# Minibinder substitutions against a Paragonimus CUB domain-containing protein

Target, possibly one domain of the full protein: MIDKFRYLFRFSGQCGSELKNPSGSITQPWYNASRTVTLDCDIVITVPPNMYVQLTVGILEVKSGHNSVVVYEKNPPYKTKLPECPESRPPCSYLFRGNQIRLRLSVVWDYYSQLAFFANYTAVRPTTVCLLQFFLG

Starting binder: MTLEEALEEADRFLEENGLSPVKTARNRRPLAKYLEEKGFSDEQINQAQNYILEKAHDVVMSQ

Computed backbone of the complex, before any changes:
């Protein structure tokens, strides 16, 4: 259950910022701008070196082809447009193989209700799959 | 008007209309209109919508 006081301190400044904690939450924090047709918001997530970013999306719904959440990373595939995560699926989880990603949230801003996005991220160790492959191969 | 009051009004809106956080997160236009009519700023409305998005996320993750 969310404590309203904790919420009051969490939302300032995400858009255009770098998140450096090894875990955290991301939503669509927007500039206070009157009636922008298109709004792009970049959020950089940097976790400790030699760790990967796991992004767990609880809600991602786009209502327009102009709305999107795109993840940029330094390694292939470099750019991943996140698919919708509708209510009928389990929470959507994505592993990005590097310690830094940049999320771009793009919204056609007639109404905020056209993009729904909330996610958590955590730093994870990459080693279990790689070690198993080494031992088996 | 304060951000805390906007969050309280968002909760009231959901309760008065029998809405769940998930359903509201998927269509936030009525909530935004309600808060605009109450006199909240665009930033306060955005933050209240993000608060509802987080509540909806928590519901989904608890299942």
């Amino acid at each position: 259950m969310i404590d309203k006081f904790r919420y009051l301190f969490r939302f300032s400044g995400q858009c255009g910022s770098e998140l450096k904690n090894p875990s955290g939450s991301i939503t669509q924090p927007w500039y206070n701008a009157s009636r922008t047709v298109t709004l792009d918001c970049d959020i950089v997530i940097t976790v400790p070196p030699n760790m990967y970013v796991q992004l767990t999306v609880g809600i991602l719904e786009v209502k327009s082809g102009h709305n999107s959440v795109v993840v940029y990373e330094k390694n292939p595939p470099y750019k991943t447009k996140l698919p919708e995560c509708p209510e009928s699926r389990p929470p959507c989880s994505y592993l990005f193989r590097g310690n830094q990603i940049r999320l771009r949230l793009s919204v056609v801003w007639d109404y905020y209700s056209q993009l729904a996005f909330f996610a958590n991220y955590t730093a994870v160790r990459p080693t279990t799959v790689c070690l198993l492959q080494f031992f088996l191969g | 008007m304060t951000l805390e009051e906007a969050l309280e009004e968002a909760d009231r809106f959901l309760e008065e209309n029998g809405l769940s956080p998930v359903k509201t997160a998927r269509n936030r236009r009525p909530l935004a209109k309600y808060l605009e009519e109450k006199g909240f700023s665009d930033e306060q409305i955005n933050q209240a919508q993000n608060y509802i998005l987080e509540k909806a996320h928590d519901v989904v993750m608890s299942q």

The 63-residue starting binder laid helix 4 across target strands carrying Thr27, Gly58 and Phe118. Its helix 1 met the target's N-terminal region, while helices 2 and 3 reached target Glu61 and Tyr111. No binder described here was made or assayed, so all structures and binding effects are predictions.

## 1. R28L

Binder Arg28, in helix 3, hydrogen-bonded to the backbone of target Leu115. With leucine there, predicted affinity increased. Leu28 formed a backbone hydrogen bond to target Gln114, and further along the helix, binder Ala32 and Glu36 picked up contacts at target Ala33 and Ser34. A shorter, uncharged side chain may have let the helix settle closer. R28L was carried forward.

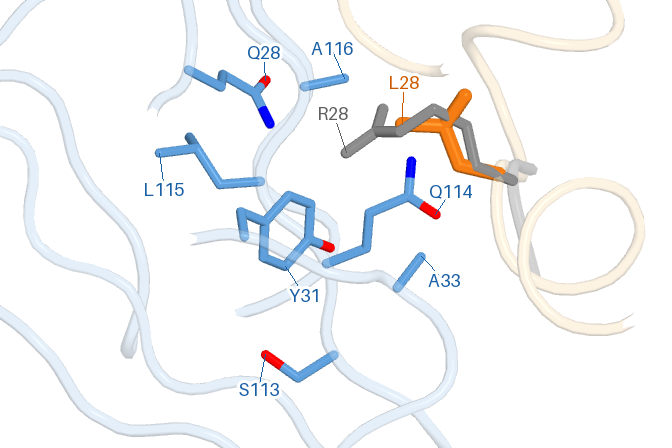
R28L near target Gln114 and Leu115, with the old side chain gray, the new one orange and target residues blue. Only one of the repeated predictions is pictured each time, with dashes for its possible hydrogen bonds; the discussion ignores those that don't recur across predictions.

## 2. L28T

Threonine replaced binder Leu28, whose backbone bonded to target Gln114. The variant scored far below the best design so far, and no reliable binding mode emerged. Threonine is polar and branches next to the backbone, which may have disturbed the start of helix 3.

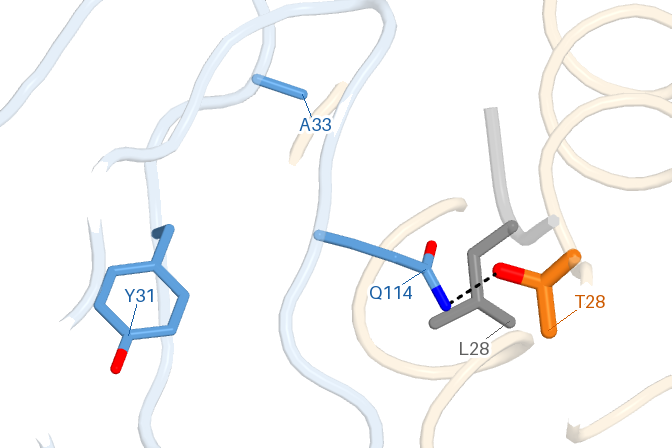
L28T with target Tyr31, Ala33 and Gln114.

## 3. Q49A

Binder Gln49, in helix 4, hydrogen-bonded to the backbones of target Tyr31 and Ala33. Trimming it to alanine was predicted to impair binding. The binder shifted, bringing Ala49 against target Trp30 and giving up the helix 3 contacts with target Ala33 and Ser34. A methyl group probably offered too little packing to repay the lost bonds.

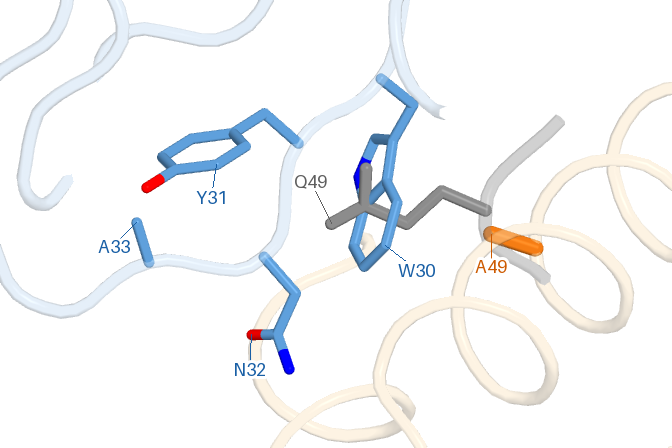
Q49A beside target Trp30, Tyr31 and Ala33.

## 4. V60H

Near the end of helix 4, binder Val60 grazed target Gly58, Ile59 and Pro91. The modelled interface deteriorated when it became histidine. His60 nevertheless bonded to the backbone of target Gly58 and rested against that residue and Pro90. These gains do not explain the result, though a polar ring may be costly to bury on this largely nonpolar patch.

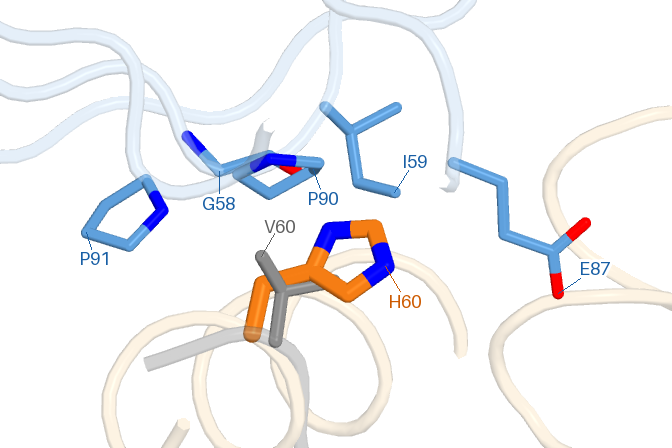
V60H with target Gly58, Ile59, Pro90 and Pro91.

## 5. A56I

Binder Ala56, in helix 4, sat against target Ile59. An isoleucine in its place was predicted to bind far worse, and the variant could not be placed on the target with confidence. The gap probably had no room for a branched side chain.

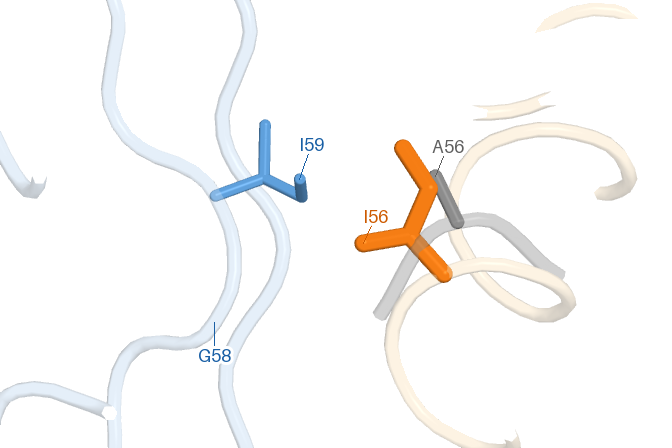
A56I laid onto the earlier design's pose, with target Gly58 and Ile59.

## 6. Q49R

Binder Gln49, bonded to the backbone at target Tyr31 and Ala33, was changed to arginine. Predicted affinity decreased sharply, leaving the complex without a dependable arrangement. Arginine can also donate hydrogen bonds, but its length and charge may have been hard to accommodate against this loop.

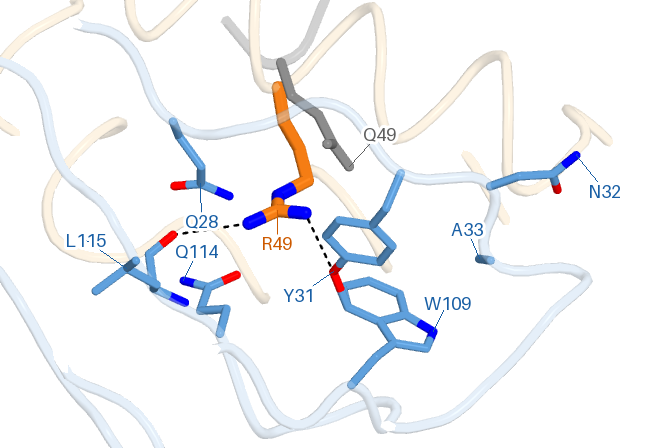
Q49R among target Tyr31, Asn32, Ala33 and Trp109.

## 7. A56S

Serine added a hydroxyl to binder Ala56, which lay against target Ile59. This variant scored far below the best design so far, and its position on the target was uncertain. Serine is barely larger than alanine, so polarity or a weaker helix was the likelier cause. Together with A56I, it suggested a need for something both small and nonpolar.

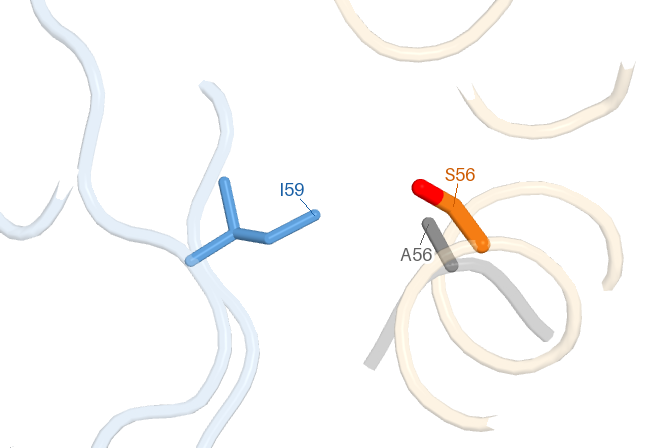
A56S next to target Ile59.

## 8. R29Y

In helix 3, binder Arg29 leaned on target Tyr111. Substituting tyrosine was predicted to impair binding. Tyr29 lay against target Tyr112 instead, while binder Leu28 lost its bond to target Gln114 and binder Ala32 left target Ala33 and Ser34. The rigid ring seemed to loosen the seating of the whole helix.

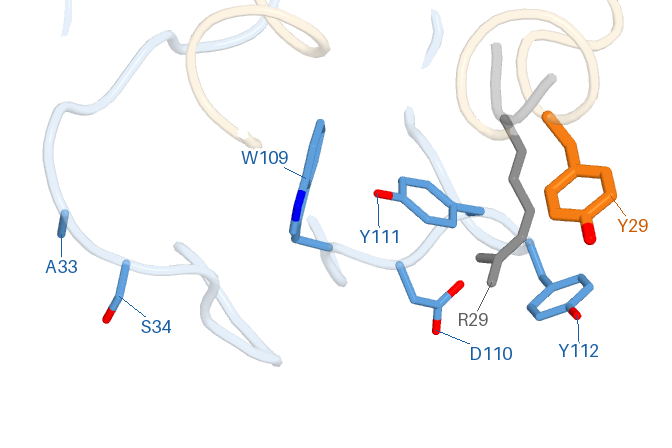
R29Y near target Asp110, Tyr111 and Tyr112.

## 9. N50Q

Binder Asn50, in helix 4, touched target Thr27, and glutamine lengthened it by one methylene. The modelled interface improved. Gln50 kept that contact, reached target Phe11 and hydrogen-bonded to the backbone of target Gln28. Binder Glu54 also gained packing against target Tyr7 and Phe11. The extra reach probably let one side chain serve both a nonpolar surface and a polar backbone. N50Q was kept alongside R28L.

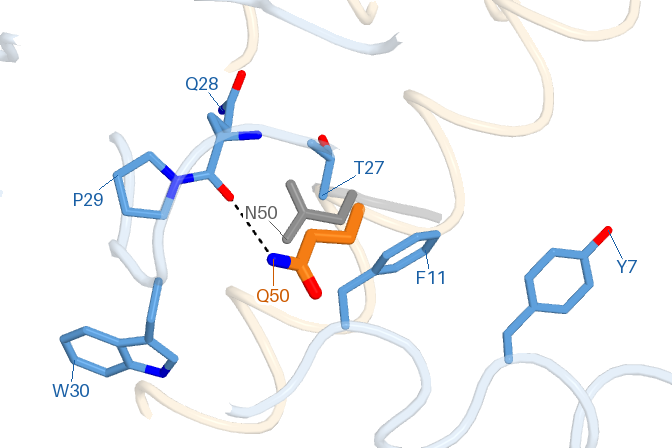
N50Q with target Phe11, Thr27 and Gln28.

## 10. L28V

Valine took the place of binder Leu28, which had a backbone bond to target Gln114. The variant was predicted to bind worse. Val28 only brushed target Ala33 and Gln114, and the bond was gone. Like threonine, valine is short and branches at the beta carbon, so shape appeared to matter here as well as hydrophobicity.

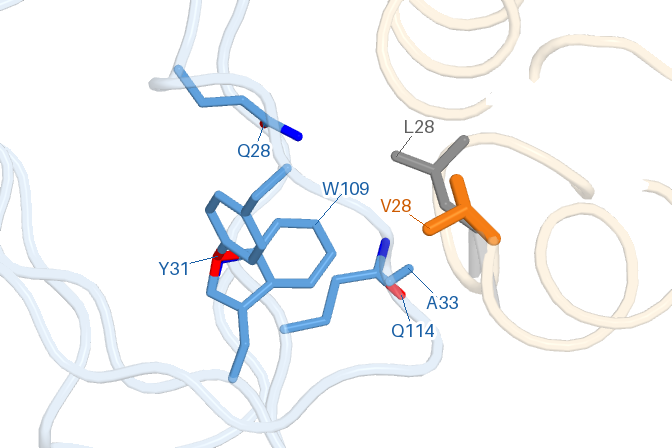
L28V near target Ala33, Trp109 and Gln114.

## 11. V60I

Binder Val60, in light contact with target Gly58, Ile59 and Pro91, became isoleucine. Predicted affinity was essentially unchanged. Ile60 packed more fully, against target Gly58, Ile59 and Pro90, which suggested that this spot tolerated extra aliphatic bulk without rewarding it. Valine stayed.

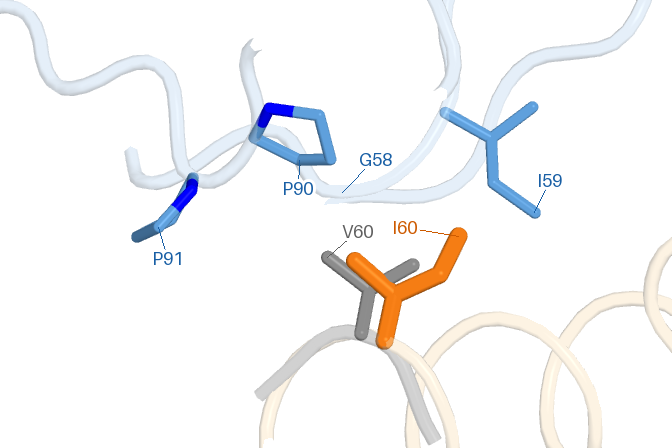
V60I with target Gly58, Ile59 and Pro90.

## 12. R29D

By now binder Arg29 bonded to the backbones of target Ala33 and Ser34 and lay against Ser34 and Tyr111. Reversing its charge with aspartate gave a variant that scored below the best design so far. Asp29 bonded only to the backbone of target Tyr112, and binder Ala32 and Glu36 lost their contacts at target Ala33 and Ser34. Aspartate presumably lacked the length and the donor groups to bridge the two loops.

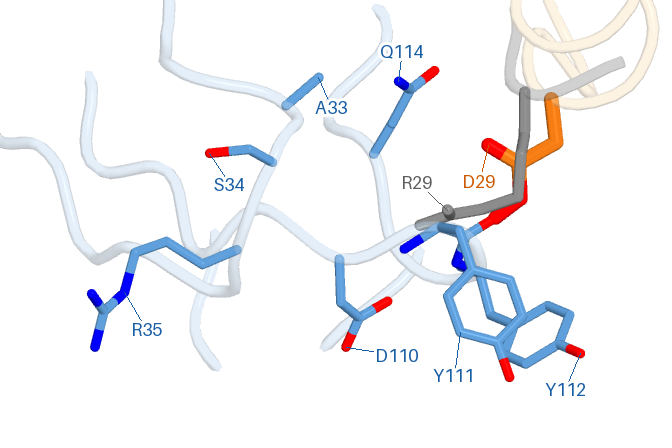
R29D with target Ala33, Ser34, Tyr111 and Tyr112.

## 13. R26I

Binder Arg26, in helix 2, formed a salt bridge with target Glu61, made a backbone bond to target Lys63 and touched target Glu87. With isoleucine there, predicted affinity decreased. Ile26 still contacted target Glu61 and made a backbone bond to target Gln114, but the charge pairing was gone. This acidic patch probably preferred a positive partner.

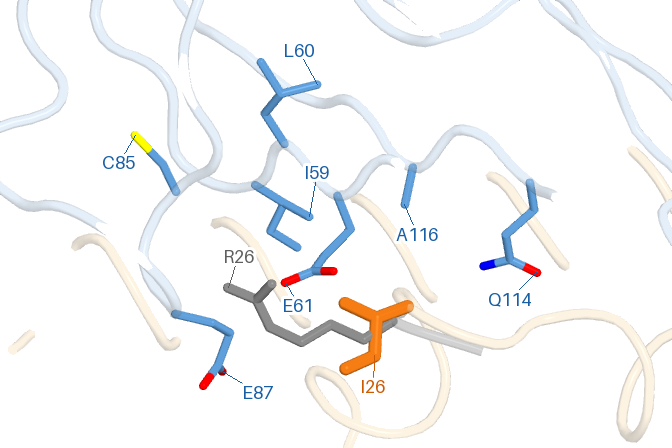
R26I near target Glu61, Glu87 and Gln114.

## 14. Q49I

Isoleucine replaced binder Gln49 and its hydrogen bonds to the backbone at target Tyr31 and Ala33. The substitution was predicted to improve binding greatly. Ile49 packed against target Trp30, binder Leu28 and Ala32 met target Trp109, and binder Arg26 gained a backbone bond to target Gln114. Some helix 3 contacts with target Ser34 and Arg35 were lost. Alanine had also reached Trp30, so the difference was probably a hydrophobic group large enough to cover the ring. Q49I joined R28L/N50Q.

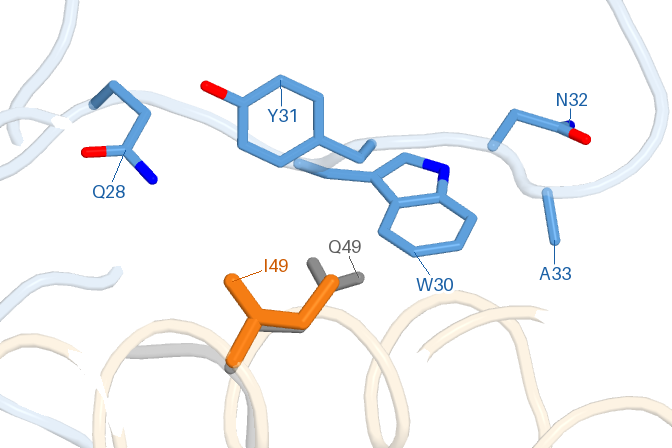
Q49I beside target Trp30, Tyr31 and Ala33.

## 15. R29Y

Tyrosine was tried again at binder position 29, where arginine now bonded to the backbones of target Ala33 and Asp110 and lay along target Trp109, Asp110 and Tyr111. The modelled interface deteriorated severely. Tyr29 retained only target Tyr111, and the binder moved, losing the backbone bonds from its Ala25 and Arg26 to target Gln114 and the contact of its Leu28 with target Trp109. The penalty exceeded that in variant 8, perhaps because more now depended on the arginine.

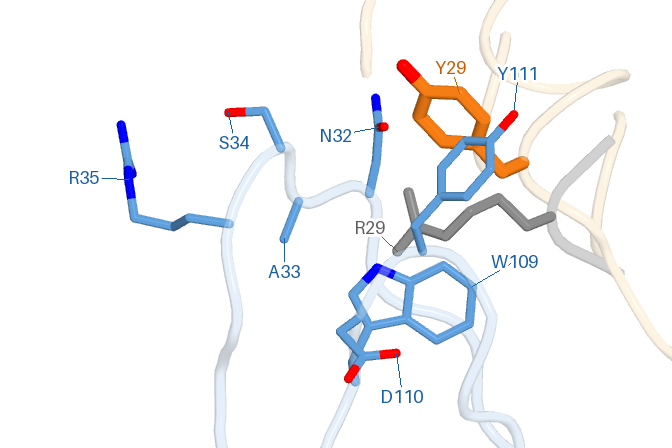
R29Y with target Ala33, Trp109, Asp110 and Tyr111.

## 16. D58E

Binder Asp58, in helix 4, had no lasting contact with the target. The glutamate variant scored about level with the best design so far. Glu58 found no steady partner either, as might be expected for a like-for-like swap off the interface. Neighboring binder His57 gained contacts with target Phe118, Ala119 and Asn120 to no evident benefit, and aspartate was retained.

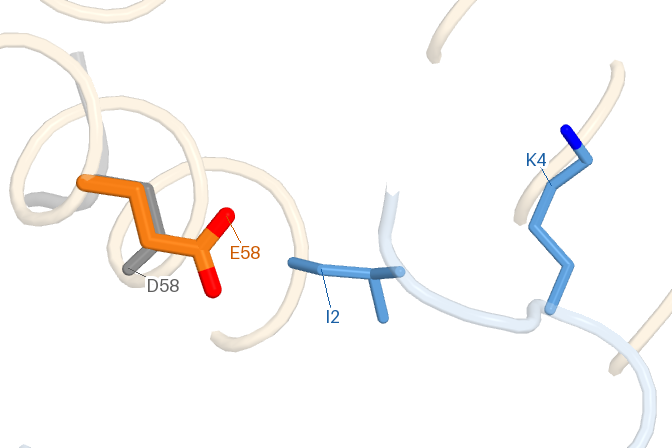
D58E with target Ile2 and Lys4.

## 17. K33E

Binder Lys33, in helix 3, did not consistently touch the target. Switching it to glutamate made little difference to predicted binding. Glu33 just skimmed target Tyr111, while binder Glu36 and Asp42 gained hydrogen bonds to target Ser34 and Asn32. The position was probably too peripheral for its charge to matter, and lysine remained.

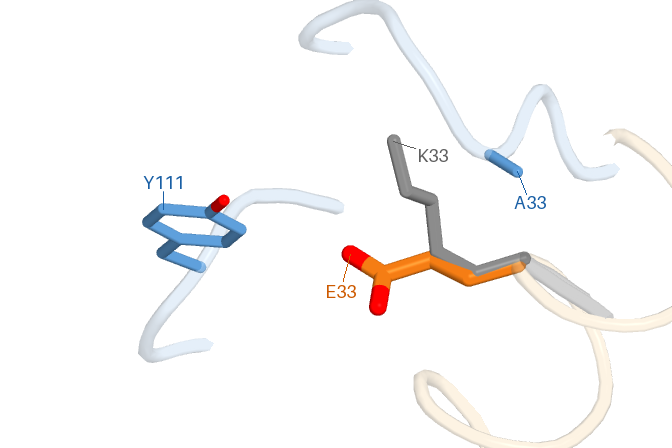
K33E near target Ala33 and Tyr111.

## 18. R29I

Binder Arg29, bonded to the backbone at target Ala33 and Asp110 and lying along target Trp109 to Tyr111, was changed to isoleucine. The variant was predicted to bind worse. Ile29 touched target Lys63, Trp109 and Tyr112, but its side chain could form no hydrogen bonds. Binder Leu28 also left target Trp109, and binder Gln50 lost its bond to target Gln28. Nonpolar packing apparently could not replace arginine's anchoring.

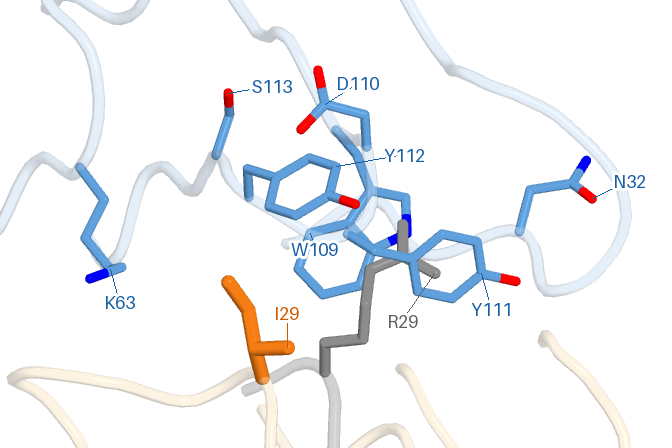
R29I among target Lys63, Trp109, Asp110 and Tyr112.

## The resulting design

The best design overall was R28L/Q49I/N50Q. It scored far above the starting binder, and its interface was predicted with confidence.

Final binder: MTLEEALEEADRFLEENGLSPVKTARNLRPLAKYLEEKGFSDEQINQAIQYILEKAHDVVMSQ

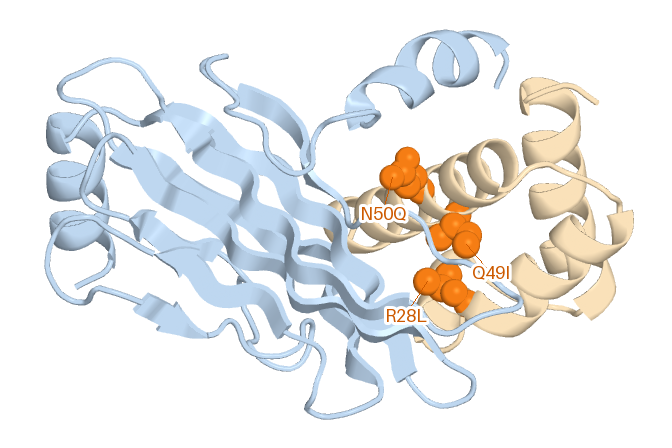
The whole final complex, with the target pale blue, the binder pale orange and the side chains that differ from the start as orange spheres.

## What the target wants from a binder

The predictions favored substantial hydrophobic side chains against the target's tryptophans: isoleucine at binder position 49 for Trp30, and leucine at position 28 for Trp109, Gln114 and Ala116. At binder position 50 they favored glutamine, long enough to touch target Phe11 and bond to the Gln28 backbone. Arginine was preferred at binder position 29, bridging the target's Ala33 and Asp110 loops, and at position 26, beside target Glu61. Binder Leu53, Glu54 and His57 covered target Phe118, with Glu54 also pairing with target Arg10, though these positions were never varied.

The predictions argued against replacing binder Ala56, opposite target Ile59, with anything bulky or polar. They also disfavored short beta-branched residues at binder position 28, alanine or arginine at 49, tyrosine, aspartate or isoleucine at 29, isoleucine at 26 and histidine at 60. Valine and isoleucine served about equally at 60, and positions 33 and 58 were indifferent to the substitutions tried. Added contacts alone were a poor guide, and the favored side chains were those whose size and polarity appeared to match their patch of the target.